Client: The target is Ragulator complex protein LAMTOR5: MEKELDKHLEETMSNHGVLGTLCADHHGMCLGAKGSVSTEAAGMVTRLSELAGQLDPSSEEDPIICVESDASTLMIKKHDDITMAIHKAKVPT

The starting nanobody is: QLQLVESGGGLVQAGGSMRLSCAASRNDNIVYMGWHRQAPGKQRELVAKIIDEATYYRDSVKGRFTISRDNTKNTVYLQMNSLKVEDTAVYYCAASLRLEDPDYWGQGTQVTVSS

A model of the two together, with the target as the first chain:
């Protein structure tokens, strides 16, 4: 299980715009992190996902959270009690 | 079109060093450059990448490998130190002009680390 998650995180890092990634459980415990995203972010990412779900409780799907800055985007999505965060670079096109 | 040519591979003893080079046909438009490798019977894996000035290394090579870029020659390098037998693979250079564009790939260069 941990080897399959690590392989998935490495595959995510192989996307050439990805700067970092993190996976956390519903307790906010980091299951894995790579690149620009610190393991200490697991609790905050998880709590943001929980709060975002409360904004539209009628939805069957959890929302996608996007934190946009000038240089990058942090995308957060919860699925099956697992929260994934992906930090992507932004380049003008 | 972007063309990538790798060089620098070969045979080296464990503990040794080797530098791979990847020359790109164009200079001014490359945002992403990276090195991947594929060992026999295994999936291709990311080794290191550089986006603008930010770098990333897979855990198994961090501290031993260094990616760098010479914009005057439009070339990316992978300096490999403290080589191990498990580093044996075909190493591929990848690059793209925009982060959303598909990768361009080189032909690959064989790196063999003997014990």

Consultant: All structures and binding outcomes here are computed predictions, so experiments could show something different.

Client: Numbering each chain sequentially, evaluate the nanobody substitutions Val31→Asp/Glu100→Leu: better binder, worse binder, or equivalent?

Consultant: A worse binder, by prediction. Neither Val31 in the binder's CDR1 loop nor Glu100 in its CDR3 has a steady target contact beforehand, and the variant cannot be placed reliably, so contacts don't explain the result. The starting design remains the incumbent, the best so far.

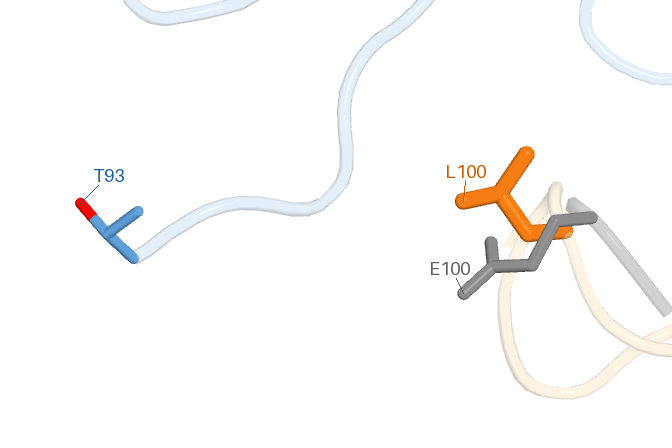
Glu100→Leu near target Thr93, with the old side chain gray, the new one orange and the target blue. Here and below, any dashes link polar atoms that lie close in one sampled model; the description keeps to bonds found in a majority of the models.

Client: What is the expected effect of Tyr32→Asn/Glu100→Tyr/Asp101→His on binding?

Consultant: It is expected to diminish binding. In the incumbent, Tyr32 rests against target His16, and the backbone of Asp101 hydrogen-bonds to that same histidine. Disturbing these contacts may be the cost, but the variant has no dependable pose and no single substitution can be blamed.

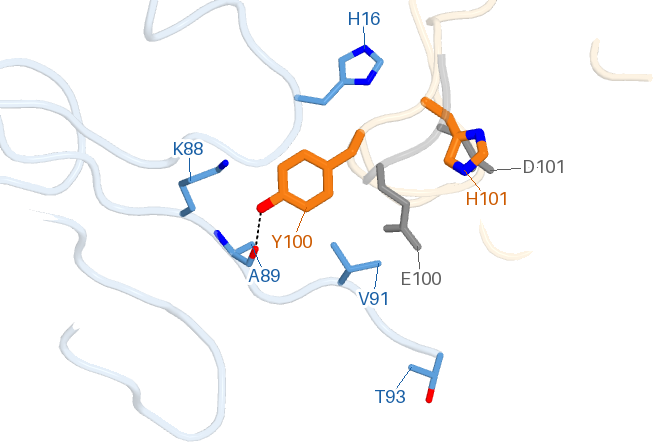
Glu100→Tyr/Asp101→His with target His16, Lys88, Ala89, Val91 and Thr93.

Client: In the model, does Pro102→Tyr tighten or loosen the complex?

Consultant: It tightens the modelled complex and becomes the incumbent. Pro102 in CDR3 has no steady contact, whereas Tyr102 hydrogen-bonds to target His16 through its backbone. Replacing proline frees the backbone and supplies an amide hydrogen, which may matter more than the new ring.

The pose also shifts. Binder Tyr32 now lies against target Gly17 and Leu19 and hydrogen-bonds to the Gly17 backbone. In exchange, binder Ile51 leaves Gly17, and hydrogen bonds are lost from binder Lys49 to the target's Asn15 backbone and from binder Tyr56 to target Glu10.

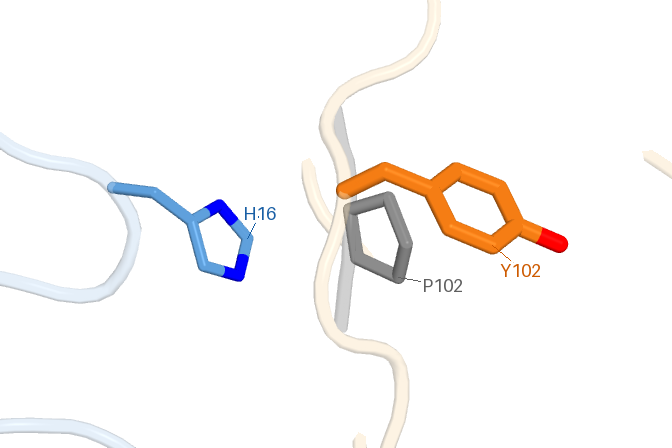
Pro102→Tyr beside target His16, with the old binder laid onto the new pose.

Client: Evaluate Arg58→Thr/Asp101→Glu/Tyr102→Arg: better, worse or equivalent?

Consultant: A far worse predicted binder. The incumbent's Arg58, in CDR2, only grazes target Glu10, its Asp101 sits against target Val91, and its Tyr102 makes the backbone bond to target His16. No trustworthy arrangement emerges for the variant, so which change does the harm is unclear.

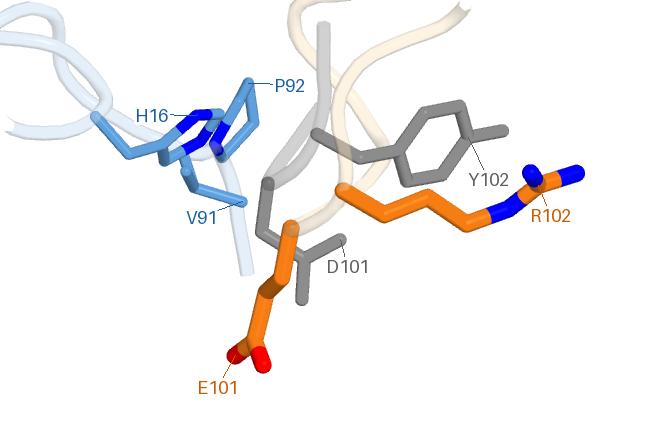
Asp101→Glu/Tyr102→Arg with target His16, Val91 and Pro92.

Client: Briefly, what should I expect from Arg58→Tyr/Arg98→Lys?

Consultant: Expect greatly diminished binding. Both binder arginines make only marginal contact, Arg58 with target Glu10 and Arg98, in CDR3, with target Ala71. Lysine even preserves the charge at 98, yet the variant's position on the target becomes uncertain. Such light contacts don't account for so large a drop.

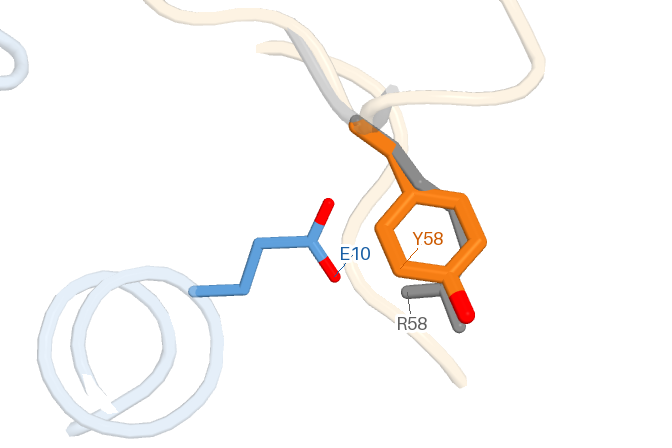
Arg58→Tyr near target Glu10, with the variant laid onto the earlier pose.

Client: Does Tyr32→Thr tighten or loosen the complex?

Consultant: It loosens the modelled complex greatly, leaving no reliable pose. The incumbent's Tyr32 covers target Gly17 and Leu19 and hydrogen-bonds to the Gly17 backbone. Threonine also has a hydroxyl, but it is probably too short to reach that backbone or replace the ring's broad surface.

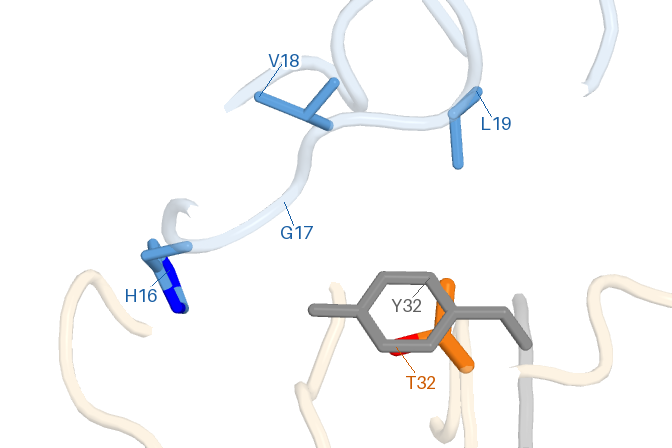
Tyr32→Thr with target His16, Gly17, Val18 and Leu19.

Client: Is Arg98→Tyr/Tyr102→Gly a better, worse or equivalent binder?

Consultant: Far worse, as predicted. Beforehand, binder Arg98 brushes target Ala71 and the Tyr102 backbone bonds to target His16; afterwards, the binding geometry is unresolved. Glycine could make that bond but may leave CDR3 too flexible, although its effect cannot be separated from the change at 98.

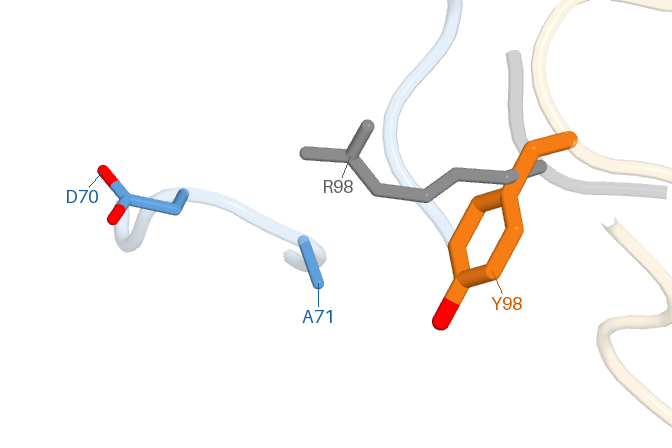
Arg98→Tyr with target Asp70 and Ala71.

Client: What is the expected effect of Leu99→Gly?

Consultant: It is expected to diminish binding. Leu99 in CDR3 presses against target Lys90, whereas glycine only skims target Lys90, Val91 and Pro92. Lysine's long hydrocarbon stem offers a surface for a nonpolar partner, so lost packing is a likely cause.

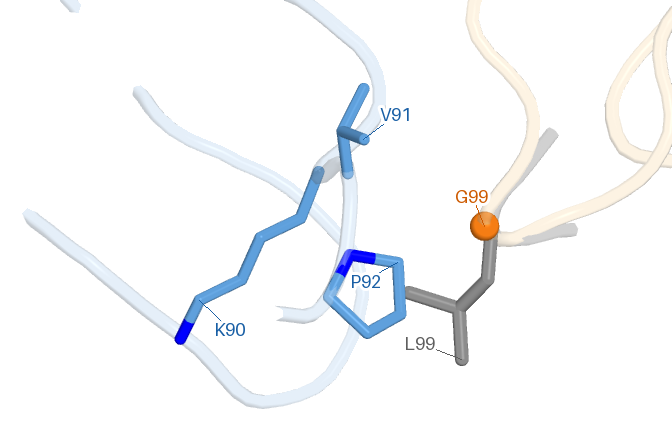
Leu99→Gly with target Lys90, Val91 and Pro92.

Client: Is the complex tighter or looser with Arg98→Ala/Tyr102→Asp?

Consultant: Much looser in the model. The substitutions replace the binder residues that graze target Ala71 and bond to target His16, and the variant finds no convincing placement. Together they make CDR3 more negative, which might alter its shape, but neither is tested alone.

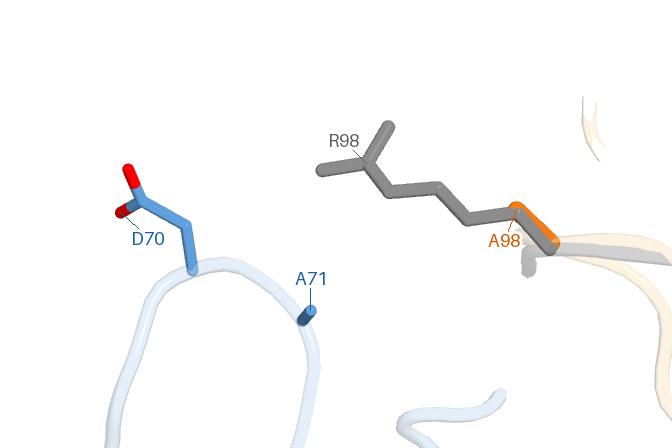
Arg98→Ala near target Asp70 and Ala71, with the variant laid onto the earlier pose.

Client: Evaluate Glu100→Tyr on its own: better, worse or equivalent?

Consultant: A far worse predicted binder. In the incumbent, unlike the starting design, Glu100 hydrogen-bonds to target His16 through its backbone. Tyrosine has the same backbone atoms but yields no dependable pose, so its bulky ring may disfavor the loop shape that presents them.

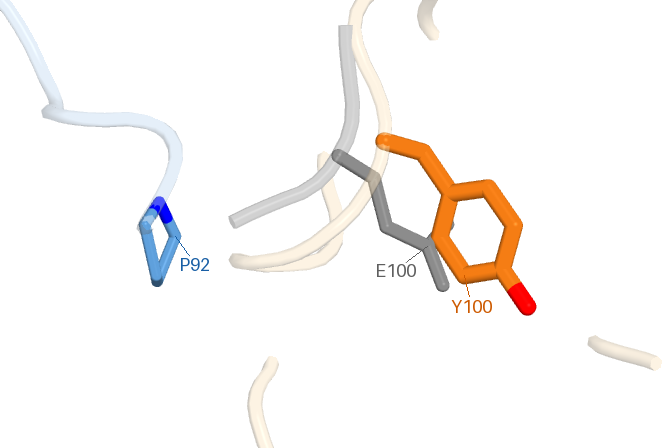
Glu100→Tyr beside target Pro92.

Client: For my report, how is Leu99→Gly/Glu100→Ser expected to affect binding?

Consultant: It is expected to diminish binding. Binder Ser100 keeps the backbone bond to target His16, but Gly99 gives up leucine's packing against target Lys90 and scarcely reaches Pro92. Elsewhere, binder Arg98 gains contact with target Pro92, while binder Asp59 loses a backbone hydrogen bond to target Glu10. Since Leu99→Gly is unfavorable alone, it may explain this result too.

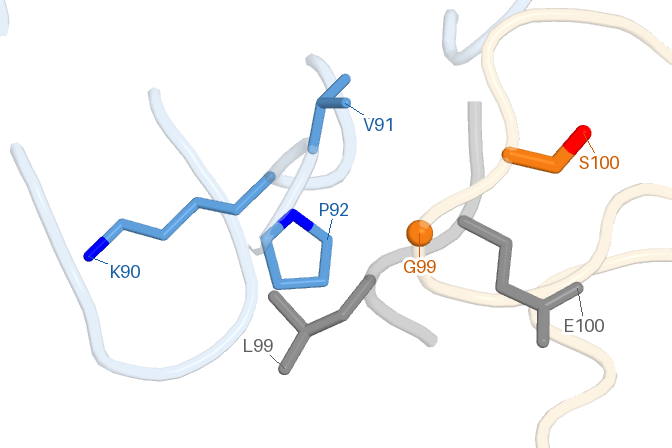
Leu99→Gly/Glu100→Ser with target Lys90, Val91 and Pro92.

Client: Does Ile51→Leu/Tyr56→Trp/Asp101→Leu tighten or loosen the complex?

Consultant: It loosens the predicted complex greatly. In the incumbent's CDR2, Ile51 meets target Leu19 and Tyr56 lies across target Glu10, Met13 and Lys34; in CDR3, Asp101 meets target Val91. Tryptophan may be too large for its site, but with three changes and no settled pose, that is conjecture.

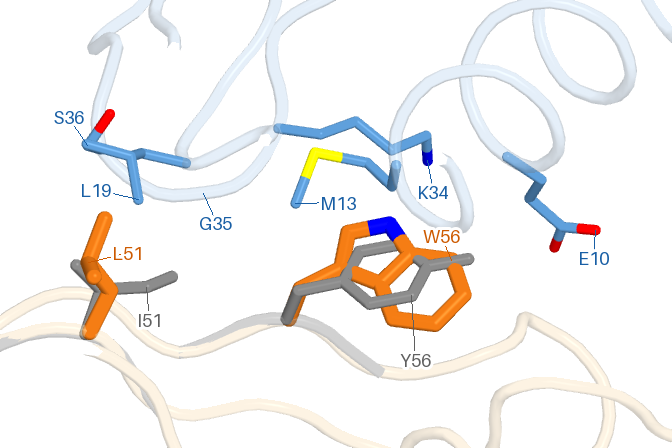
Ile51→Leu/Tyr56→Trp laid onto the earlier pose, with target residues including Glu10, Met13, Leu19 and Lys34.

Client: Is Tyr56→Phe/Arg98→Gly/Tyr102→Arg better, worse or equivalent?

Consultant: A worse binder, by prediction. Binder Phe56 keeps the packing against target Glu10, Met13 and Lys34, and Arg102 keeps the backbone bond to target His16, so neither contact requires tyrosine. Binder Gly98 lightly touches target Ala89, Lys90 and Val91 in place of Ala71, while binder Leu99 moves from target Lys90 to Pro92. That rearrangement of CDR3 may be the cost.

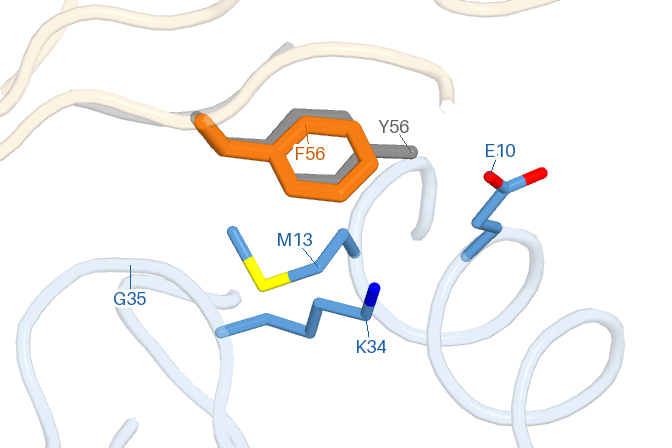
Tyr56→Phe with target Glu10, Met13, Lys34 and Gly35.

Client: What effect is expected from Val31→Phe/Lys49→Val?

Consultant: Binding is expected to fall sharply. Binder Val31 hardly touches target Leu19 and Ala89, but Lys49 in CDR2 hydrogen-bonds to the backbone of target Met13 and Val18. Valine's side chain cannot donate those bonds, a plausible reason why no clear pose remains, though crowding by Phe31 could contribute.

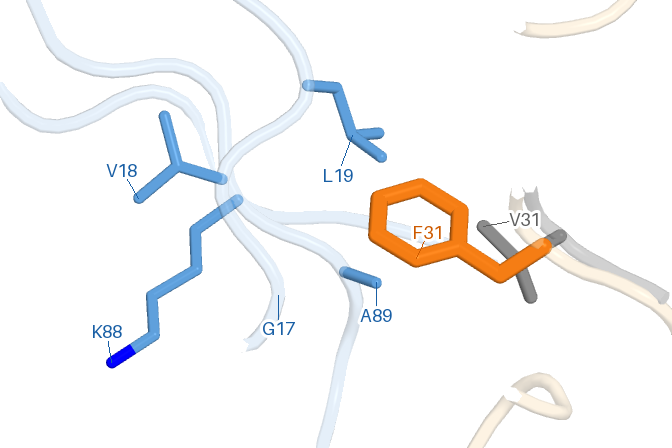
Val31→Phe laid onto the earlier pose, with target Gly17, Val18, Leu19, Lys88 and Ala89.

Client: In the model, does Asp103→Ser tighten or loosen the complex?

Consultant: It loosens the modelled complex greatly. Asp103 in CDR3 hydrogen-bonds to target His16, and with serine the nanobody cannot be positioned with confidence. A carboxylate is a good acceptor for a histidine ring's hydrogen, and the shorter, neutral serine probably cannot stand in for it.

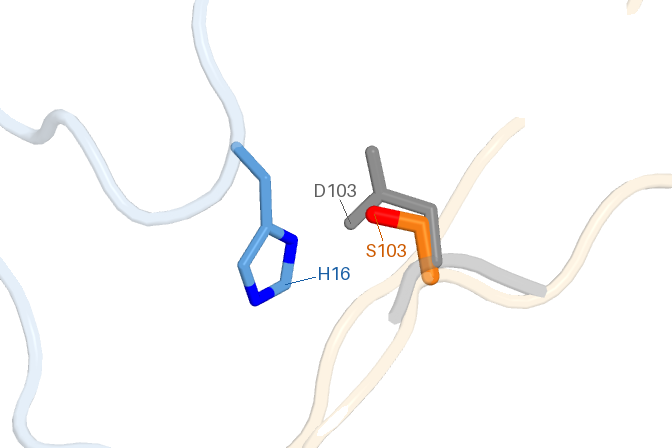
Asp103→Ser beside target His16, with the variant laid onto the earlier pose.

Client: Evaluate Glu100→Pro: better, worse or equivalent?

Consultant: A far worse predicted binder, without a reliable placement. The incumbent's Glu100 bonds to target His16 through its backbone. Proline removes the amide hydrogen and restricts backbone angles, either of which could disrupt that arrangement.

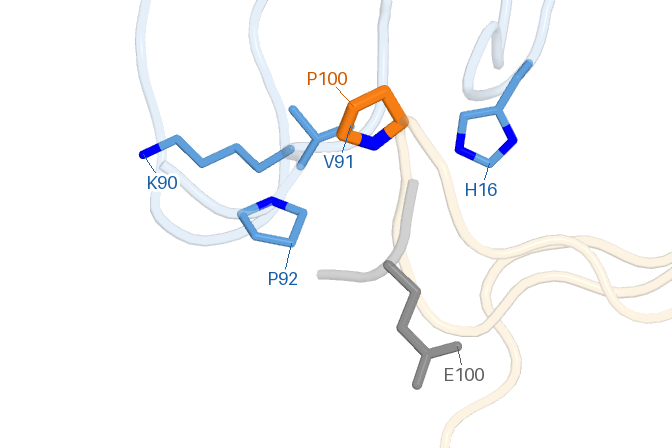
Glu100→Pro laid onto the earlier pose, with target His16, Lys90, Val91 and Pro92.

Client: What is the expected effect of Ile51→Phe/Ser96→Met?

Consultant: It is expected to enhance binding greatly, and this variant becomes the incumbent. Binder Phe51 keeps isoleucine's contact with target Leu19 and extends to Gly35 and Ser36. In CDR3, Ser96 only brushes target His16, whereas Met96 nestles against His16, Gly17 and Ala89. Both larger, nonpolar side chains appear to fill unused space, though their shares of the gain are unknown.

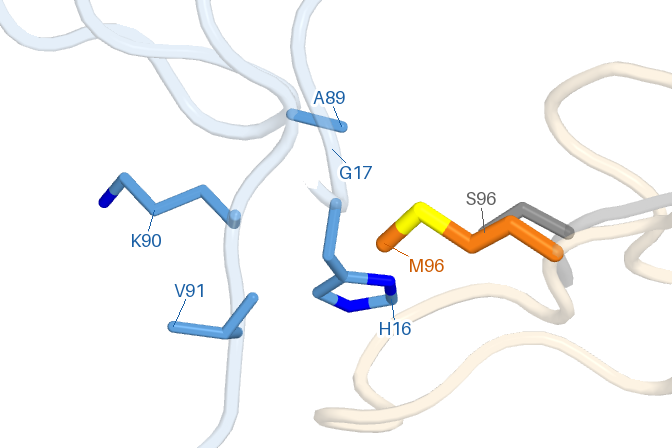
Ser96→Met with target His16, Gly17, Ala89, Lys90 and Val91.

Client: Does Phe51→Tyr/Arg58→Gln/Glu100→Asp tighten or loosen the complex?

Consultant: It tightens the modelled complex, and all three substitutions are kept. Binder Tyr51 still contacts target Leu19 and Ser36, though no longer Gly35, and binder Asp100 preserves the backbone bond to target His16. Arg58 forms a salt bridge with target Glu10 in the outgoing incumbent, while Gln58 only grazes it. These contacts don't explain the improvement.

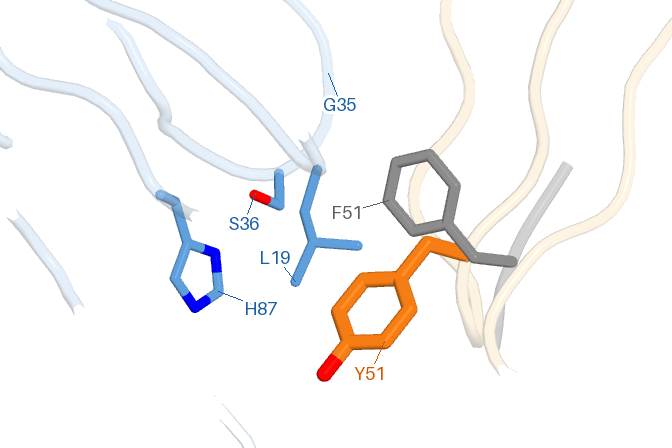
Phe51→Tyr with target Leu19, Gly35, Ser36 and His87.

Client: Which design ranks best overall?

Consultant: The one carrying Ile51→Tyr/Arg58→Gln/Ser96→Met/Glu100→Asp/Pro102→Tyr relative to the start. It is predicted to bind far better than the starting design, with a confidently modelled interface. Its sequence is: QLQLVESGGGLVQAGGSMRLSCAASRNDNIVYMGWHRQAPGKQRELVAKIYDEATYYQDSVKGRFTISRDNTKNTVYLQMNSLKVEDTAVYYCAAMLRLDDYDYWGQGTQVTVSS

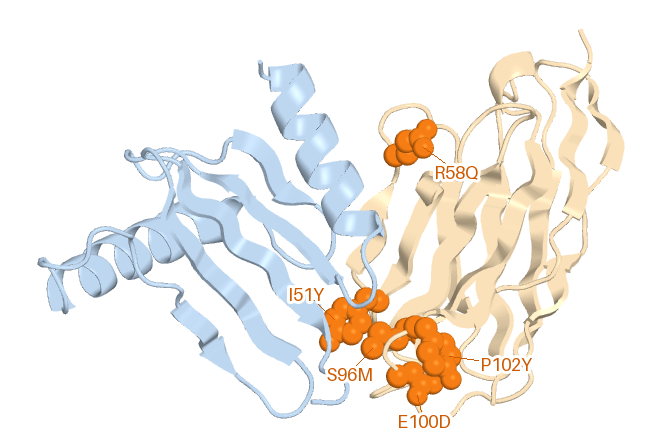
The whole final complex, with the target pale blue, the binder pale orange and side chains that differ from the start as orange spheres.

Client: What does this target want from a binder?

Consultant: The predictions favor a CDR3 built around target His16, with hydrogen bonds from binder Asp103 and the backbone at 100 and 102. Glutamate, aspartate and serine all preserve the bond at 100, and tyrosine is preferred to proline at 102. Nonpolar side chains complete this patch: binder Met96 against target His16 and Ala89, and binder Leu99 against target Lys90.

They also favor aromatic rings at binder positions 32 and 51 beside target Leu19, although the ring at 51 and Met96 are supported only jointly. Binder Tyr32 and Lys49 supply hydrogen bonds to the target's backbone, while an aromatic ring at binder position 56 and the untested framework Leu46 cover target Met13. A salt bridge from binder position 58 appears dispensable.

The clearest things to avoid in the binder, judging by single substitutions, are shortening Tyr32, Leu99 or Asp103, placing tyrosine at 100, and placing proline at 100 or 102, where the backbone itself is predicted to engage the target.